# Tuning a nanobody against a Paenibacillus SLH domain-containing protein

This site on an SLH domain-containing protein from Paenibacillus poses a mixed chemical problem. Hydrophobic side chains lie among charged residues and exposed backbone, so a binder must cover nonpolar surface while compensating polar groups for the water they lose.

Target sequence: MSDTVTAKTFWVWTDKAAAKNPAYSRSGEPVWEKDLYNAPQWMIDQGLIQDAGDVDKEGQMSIFDLMG

Starting nanobody (VHH): DVQLVESGGGLVQPGGSLRLSCAASGFTFSRADMGWFRQAPGKEREFIGAIIAIGGEKYYADSEQGRFTISRDNSKNTLYLQMNSLRPEDTAVYYCAKLLAYDRGGDYIVTKIYWGQGTLVTVSS

Predicted starting complex, target first:
């Protein structure tokens, strides 16, 4: 497909993707490397991926948490 | 698949120096945020520091005392950790890490960490 969309951050799986393919699509987890930054429009149209910046912050760790 | 292979570990005397390398493959290295962690026997894995791809900004653990320096060579897909003034307390398995992270309002959110296999550093007389 020639139609791809560049993420603001990177693409992650949605709850919908996890429900459809729980074997390797976990909600909030990064998509496979080849689509990590530029993903086909159809994945967006089907609600399978979203920008990581749009995910709820619960459970996310900042770099400053790592520092101490 | 993300692959990270550390090397350069070994036995070193207190006060000595050691340079660790991490060969990376399976992703675009120049776009990746990278870090170093270590795990001493019987302890939890501890953050040492990170280097951000955009801008090359470096972050070190608050406990870090300026003895370690992170660097990268994008032409060789390699991350480095220069360790100076080594002490027995630095004995640990050292892990290279890929940090999948993004900037949100000046805060850097780490979504996932991909781990290397580790290289053992022993600091002893």
């Amino acid at each position: 497909m020639s139609d791809t969309v560049t993420a603001k951050t990177f693409w992650v799986w949605t709850d919908k993707a996890a429900a459809k393919n729980p074997a390797y699509s976990r909600s909030g987890e990064p998509v496979w490397e080849k689509d990590l930054y530029n993903a086909p429009q159809w994945m967006i149209d089907q609600g399978l991926i979203q920008d990581a910046g749009d995910v709820d912050k619960e459970g996310q760790m900042s770099i400053f948490d790592l520092m101490g | 698949d993300v692959q990270l292979v550390e090397s350069g570990g070994g036995l070193v005397q207190p006060g000595g120096s050691l340079r660790l390398s991490c060969a990376a493959s399976g992703f675009t290295f120049s776009r990746a945020d990278m870090g170093w962690f270590r795990q001493a026997p019987g302890k939890e894995r501890e953050f040492i520091g990170a280097i951000i791809a955009i801008g090359g900004e470096k972050y070190y653990a608050d406990s870090e005392q300026g003895r370690f320096t992170i660097s990268r060579d994008n032409s060789k897909n390699t991350l480095y950790l220069q360790m100076n003034s080594l002490r027995p307390e630095d004995t640990a398995v050292y892990y290279c890490a890929k940090l999948l992270a993004y900037d949100r309002g000046g805060d850097y959110i780490v979504t996932k960490i991909y781990w290397g296999q580790g290289t053992l550093v022993t600091v002893s007389s």

All structures and binding outcomes here are computed rather than measured, and may be mistaken. Each trial mutates the current lead, initially the starting nanobody, whose binding loops are CDR1, CDR2 and CDR3. Residues belong to the binder unless labelled as the target's.

## Trial 1

For T28→S + R31→S in CDR1 with L100→H in CDR3, the predicted effect is negative. Originally, T28 grazes target E33, R31 rests against target Y37, and L100 nestles among target F10, P30 and L36. Polar histidine plausibly suits that hydrophobic patch poorly, but the mutant cannot be placed reliably, and no mutation is isolated.

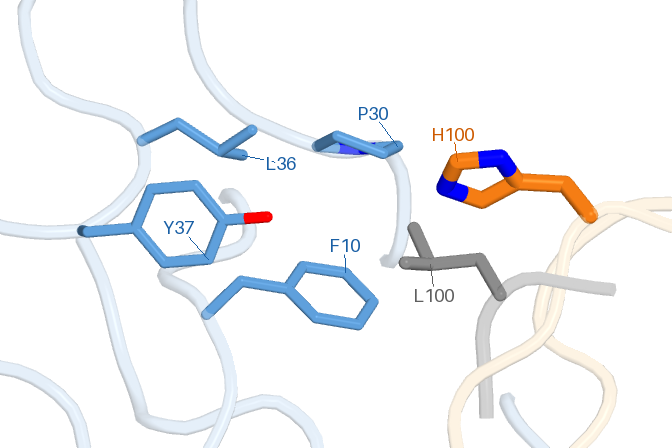
L100→H near target F10, P30, L36 and Y37, with the old side chain gray, the new orange and target residues blue. Each close-up shows one of several predicted models, with close polar atoms joined by dashes; the text goes by what most predictions agree on, which may be fewer bonds.

## Trial 2

R104→Q + D107→H + V110→W, all in CDR3, is predicted to impair binding severely. In the current lead, R104 meets target K57, D107 hydrogen-bonds to target S62, and V110 pairs backbones with target M61. Tryptophan might crowd that pairing, although the mutant's position is too uncertain to tell.

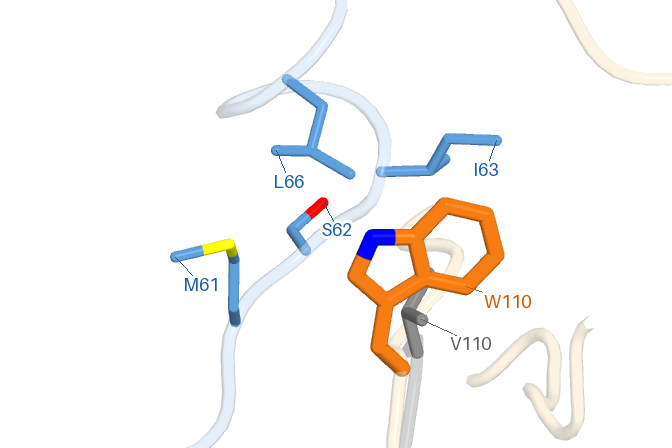
V110→W beside target M61, S62, I63 and L66.

## Trial 3

L99→F + T111→F + Y114→K in CDR3 leaves predicted binding about the same and is not kept. Whereas T111 contacts only target F10, phenylalanine also reaches target A52, V55 and Q60. Positions 99 and 114 lose marginal contacts, and the binder shifts, gaining a salt bridge from K98 to target E29 but losing packing at F27, R31 and F37. Gains and losses may cancel.

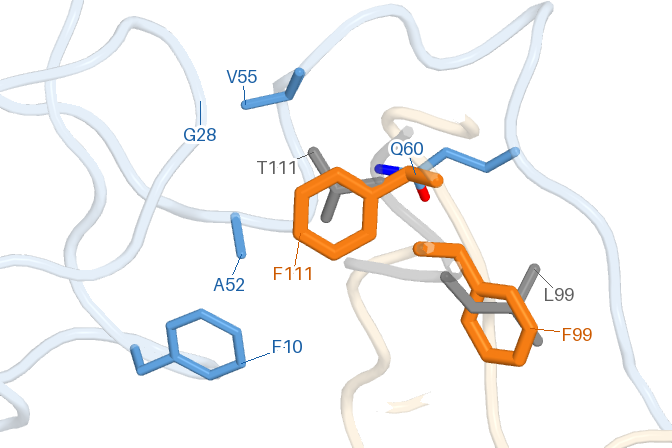
T111→F + L99→F near target F10, A52, V55 and Q60, with the old binder overlaid on the new pose.

## Trial 4

T111→Y in CDR3 is predicted to improve binding greatly, and this design becomes the current lead. Tyrosine retains the contact with target F10 and adds target V12, G28, P30, A52 and K57. It hydrogen-bonds to the target G28 backbone, while its own backbone bonds to target K57. The ring apparently fills a pocket that threonine leaves largely empty.

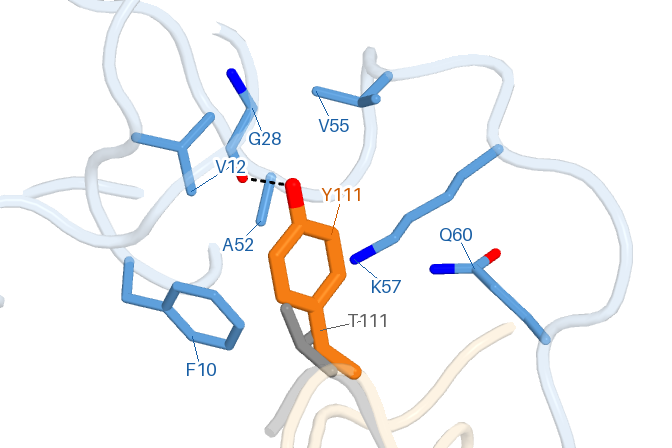
T111→Y among target F10, V12, G28, A52 and K57.

## Trial 5

I54→G in CDR2 with A101→M + D103→R in CDR3 gives a better predicted binder, and all three carry forward. A101 only brushes target F10, whereas the longer methionine lies against hydrophobic target I63. D107 gains hydrogen bonds to the backbone of target I63 and F64, while I109 leaves target S62. Positions 54 and 103 make no lasting contact before or after, but indirect effects are possible, so methionine cannot take sole credit.

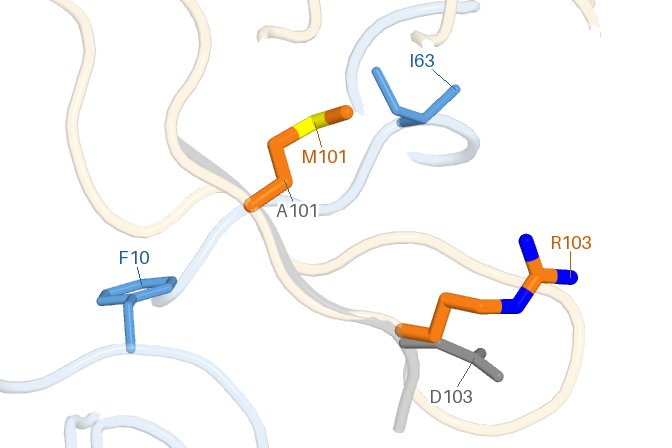
A101→M + D103→R with target F10 and I63.

## Trial 6

With R31→P in CDR1 and I109→M + Y111→F in CDR3, the nanobody is expected to be a weaker binder. Proline gives up target Y37, and phenylalanine stays in the pocket without the hydroxyl that bonds to target G28. These losses may outweigh the gains, which include M109 reaching target S62 and Y102 bonding to target Q60.

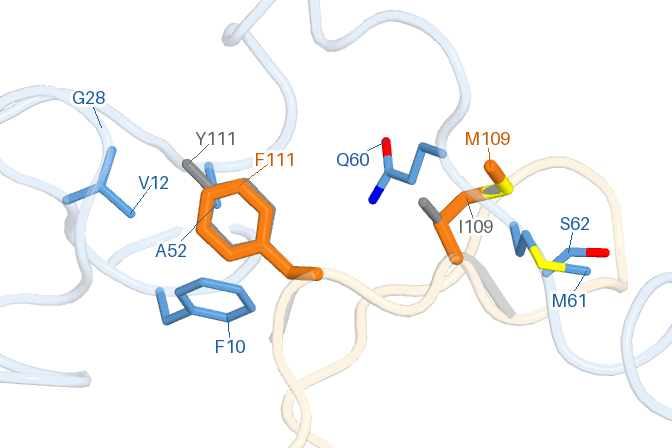
Y111→F + I109→M near target F10, G28, Q60 and S62.

## Trial 7

Y111→H makes binding less likely, by the model. Histidine preserves the hydrogen bond to target G28 and adds one to target D56, but its packing shrinks to target F10 and V12. Polar bonds seemingly cannot replace the larger ring's coverage.

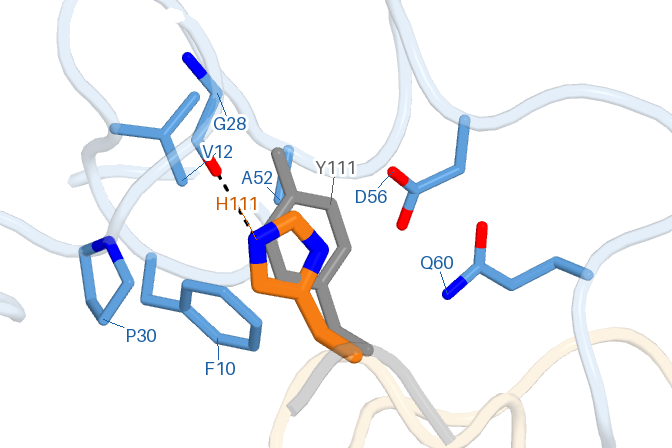
Y111→H among target F10, V12, G28 and D56.

## Trial 8

V110→Y in CDR3 yields a much poorer predicted binder. Tyrosine keeps valine's backbone pairing with target M61 and extends to target I63 and L66. However, M101 loses target I63, and D107 loses its bonds to the target backbone. The added bulk probably displaces neighbours that contribute more.

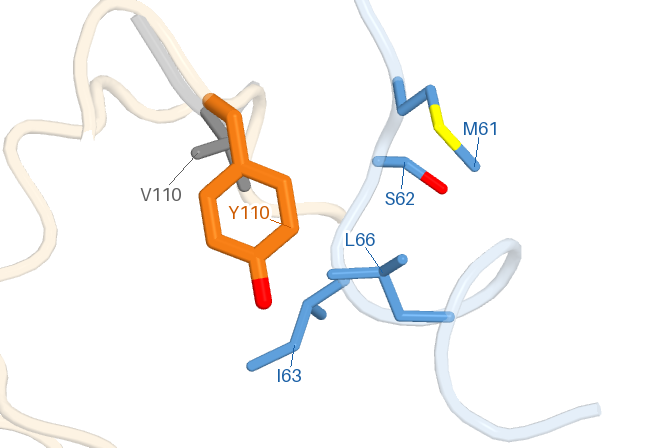
V110→Y beside target M61, S62, I63 and L66.

## Trial 9

For Y111→Q, the predicted effect is strongly negative. Glutamine still hydrogen-bonds to target G28, but of tyrosine's packing partners only target F10 remains. This suggests that the bond is insufficient without a ring filling the pocket.

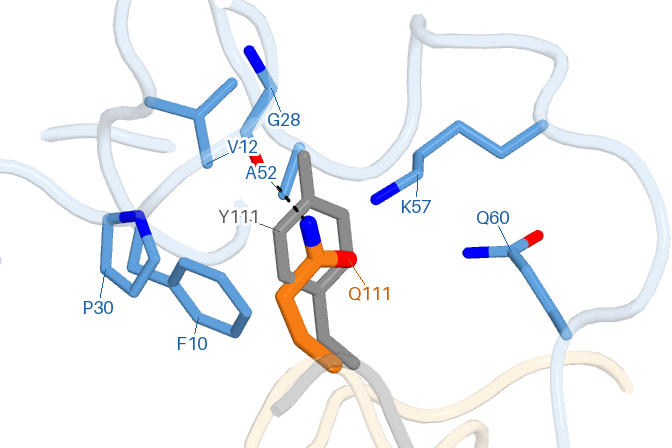
Y111→Q among target F10, V12, G28 and P30.

## Trial 10

L100→F + Y111→W + K112→H in CDR3 is predicted to impair binding. F100 covers the same patch as leucine. Tryptophan keeps the hydrogen bond to target G28 but trades packing against target G28 and P30 for target V55 and Q60. H112 still touches target E29 but lacks lysine's salt bridge, a plausible cost that cannot be separated from the other changes.

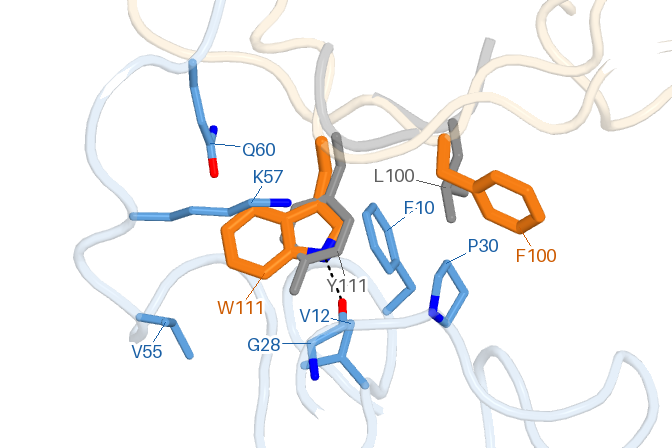
Y111→W + L100→F near target F10, G28, P30 and V55.

## Trial 11

A53→S in CDR2 has an essentially neutral predicted effect and is not adopted. Neither residue engages the target consistently, and framework D62 loses its packing against target M67 at little apparent cost.

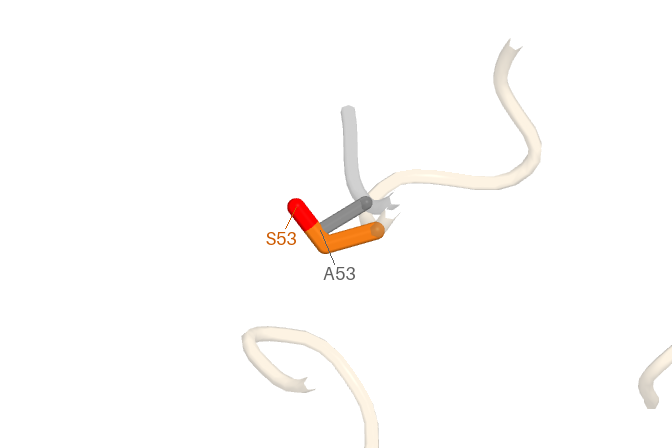
A53→S, with no target residue near enough to draw.

## Trial 12

M101→L in CDR3 is expected to give a weaker binder. Both side chains contact target I63, so the contacts do not explain the difference. Flexible, unbranched methionine may simply fit more closely.

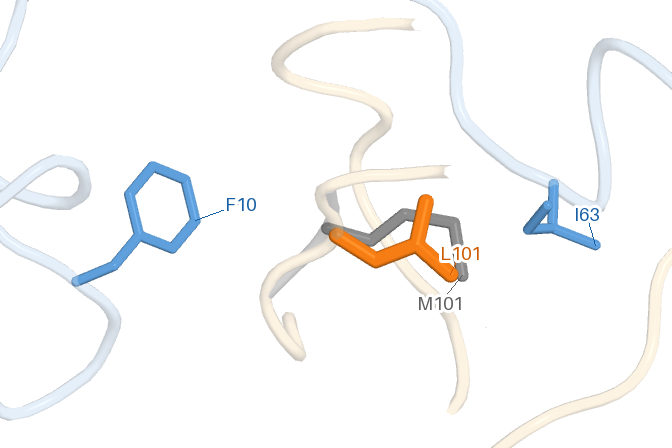
M101→L with target F10 and I63.

## Trial 13

With Y111→E, the design is far less likely to bind, by the model. Glutamate forms a salt bridge with target K57 but forfeits the bond to target G28 and all packing except against target F10. R31 also loses target Y37. A charge pair seems a poor exchange for aromatic burial.

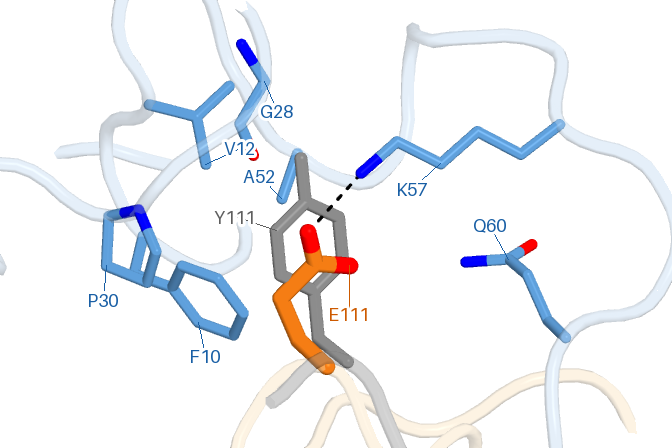
Y111→E among target F10, G28 and K57.

## Trial 14

Y111→F alone produces a poorer predicted binder. Phenylalanine touches the same residues as tyrosine but loses the hydrogen bond to the target G28 backbone. Because only the hydroxyl differs, this is the clearest indication that the bond contributes.

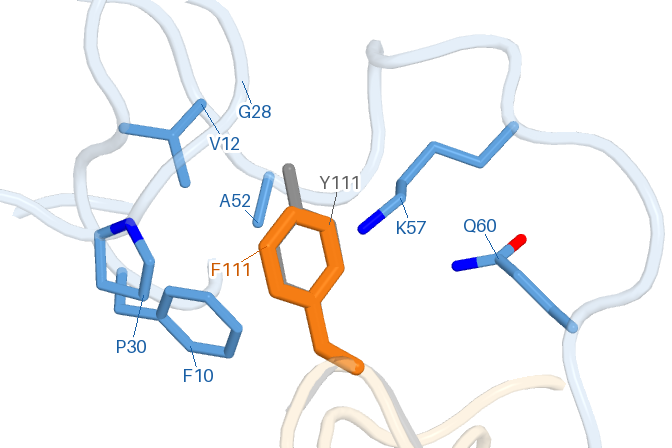
Y111→F among target F10, V12, G28 and P30.

## Trial 15

F27→Y in CDR1 makes little difference to predicted binding, so the current lead stands. Either ring leans on target E33, and the added hydroxyl finds no bonding partner on the target.

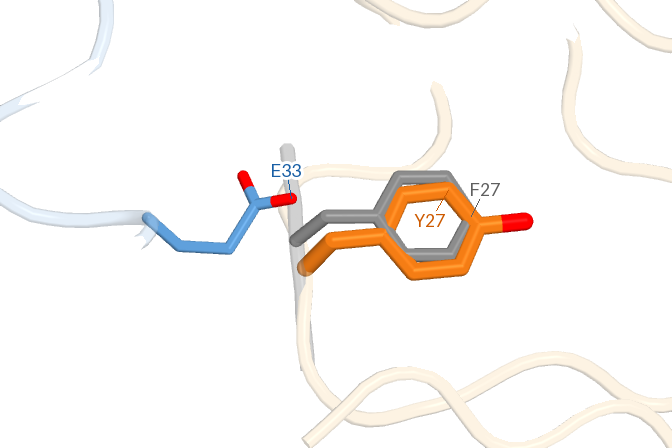
F27→Y beside target E33.

## Trial 16

R31→N in CDR1 with Y108→E + Y114→N in CDR3 is predicted to impair binding sharply. N31 loses target Y37, and N114 loses a glancing contact with target P30. E108 maintains backbone pairing with target I63 but puts a charge against that hydrophobic residue, and D107 loses its bonds to the target backbone. Any of these changes could contribute.

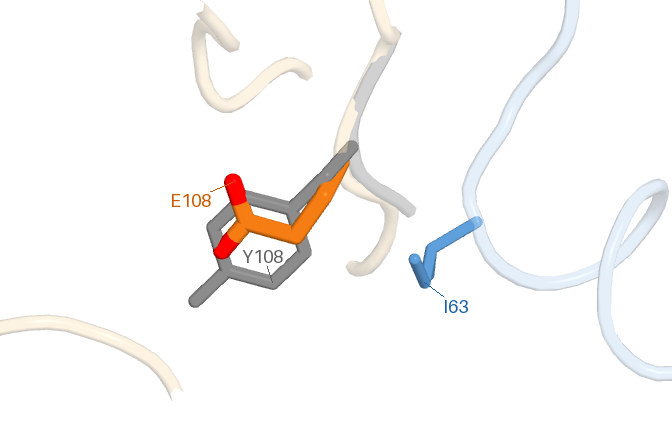
Y108→E beside target I63.

## The final design and what the target wants

The best design comes from trial 5 and carries I54→G + A101→M + D103→R + T111→Y. It has a confidently modelled interface and is expected to be a much stronger binder than the starting nanobody.

Final sequence: DVQLVESGGGLVQPGGSLRLSCAASGFTFSRADMGWFRQAPGKEREFIGAIIAGGGEKYYADSEQGRFTISRDNSKNTLYLQMNSLRPEDTAVYYCAKLLMYRRGGDYIVYKIYWGQGTLVTVSS

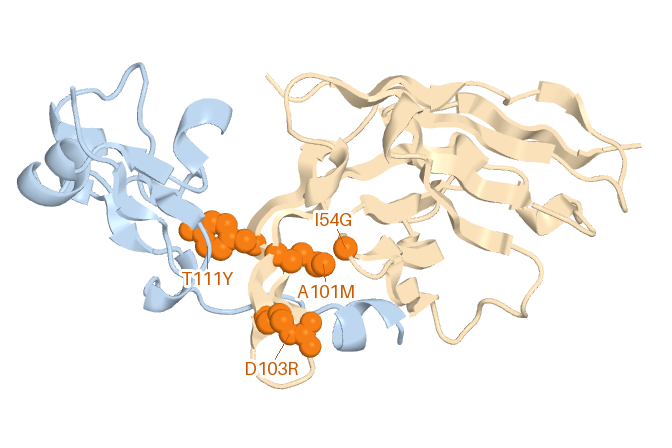
The final complex, with the target pale blue, the binder pale orange and side chains that differ from the start as orange spheres.

The predictions favor an interface carried by CDR3, above all by tyrosine at 111. Its ring appears to fill the pocket around target F10, V12, P30 and A52 while its hydroxyl bonds to target G28. Phenylalanine and histidine fall short, and threonine, glutamine and glutamate fall far short.

Along target M61 to F64, the predictions favor backbone pairing through Y108 and a compact V110, hydrogen bonds from D107, and methionine over leucine at 101. Framework F47 and Y59 cover the hydrophobic surface around target M67. The favored design also retains hydrophobic L100, R31 against target Y37, and salt bridges from K98 and K112 to target E33 and E29, although none of these is tested alone.

The main changes to avoid are large aromatics at 110, loss of the ring or hydroxyl at 111 and, more tentatively, polarity at 100 or negative charge at 108. Extra contacts appear unhelpful when they disturb those already made around target I63.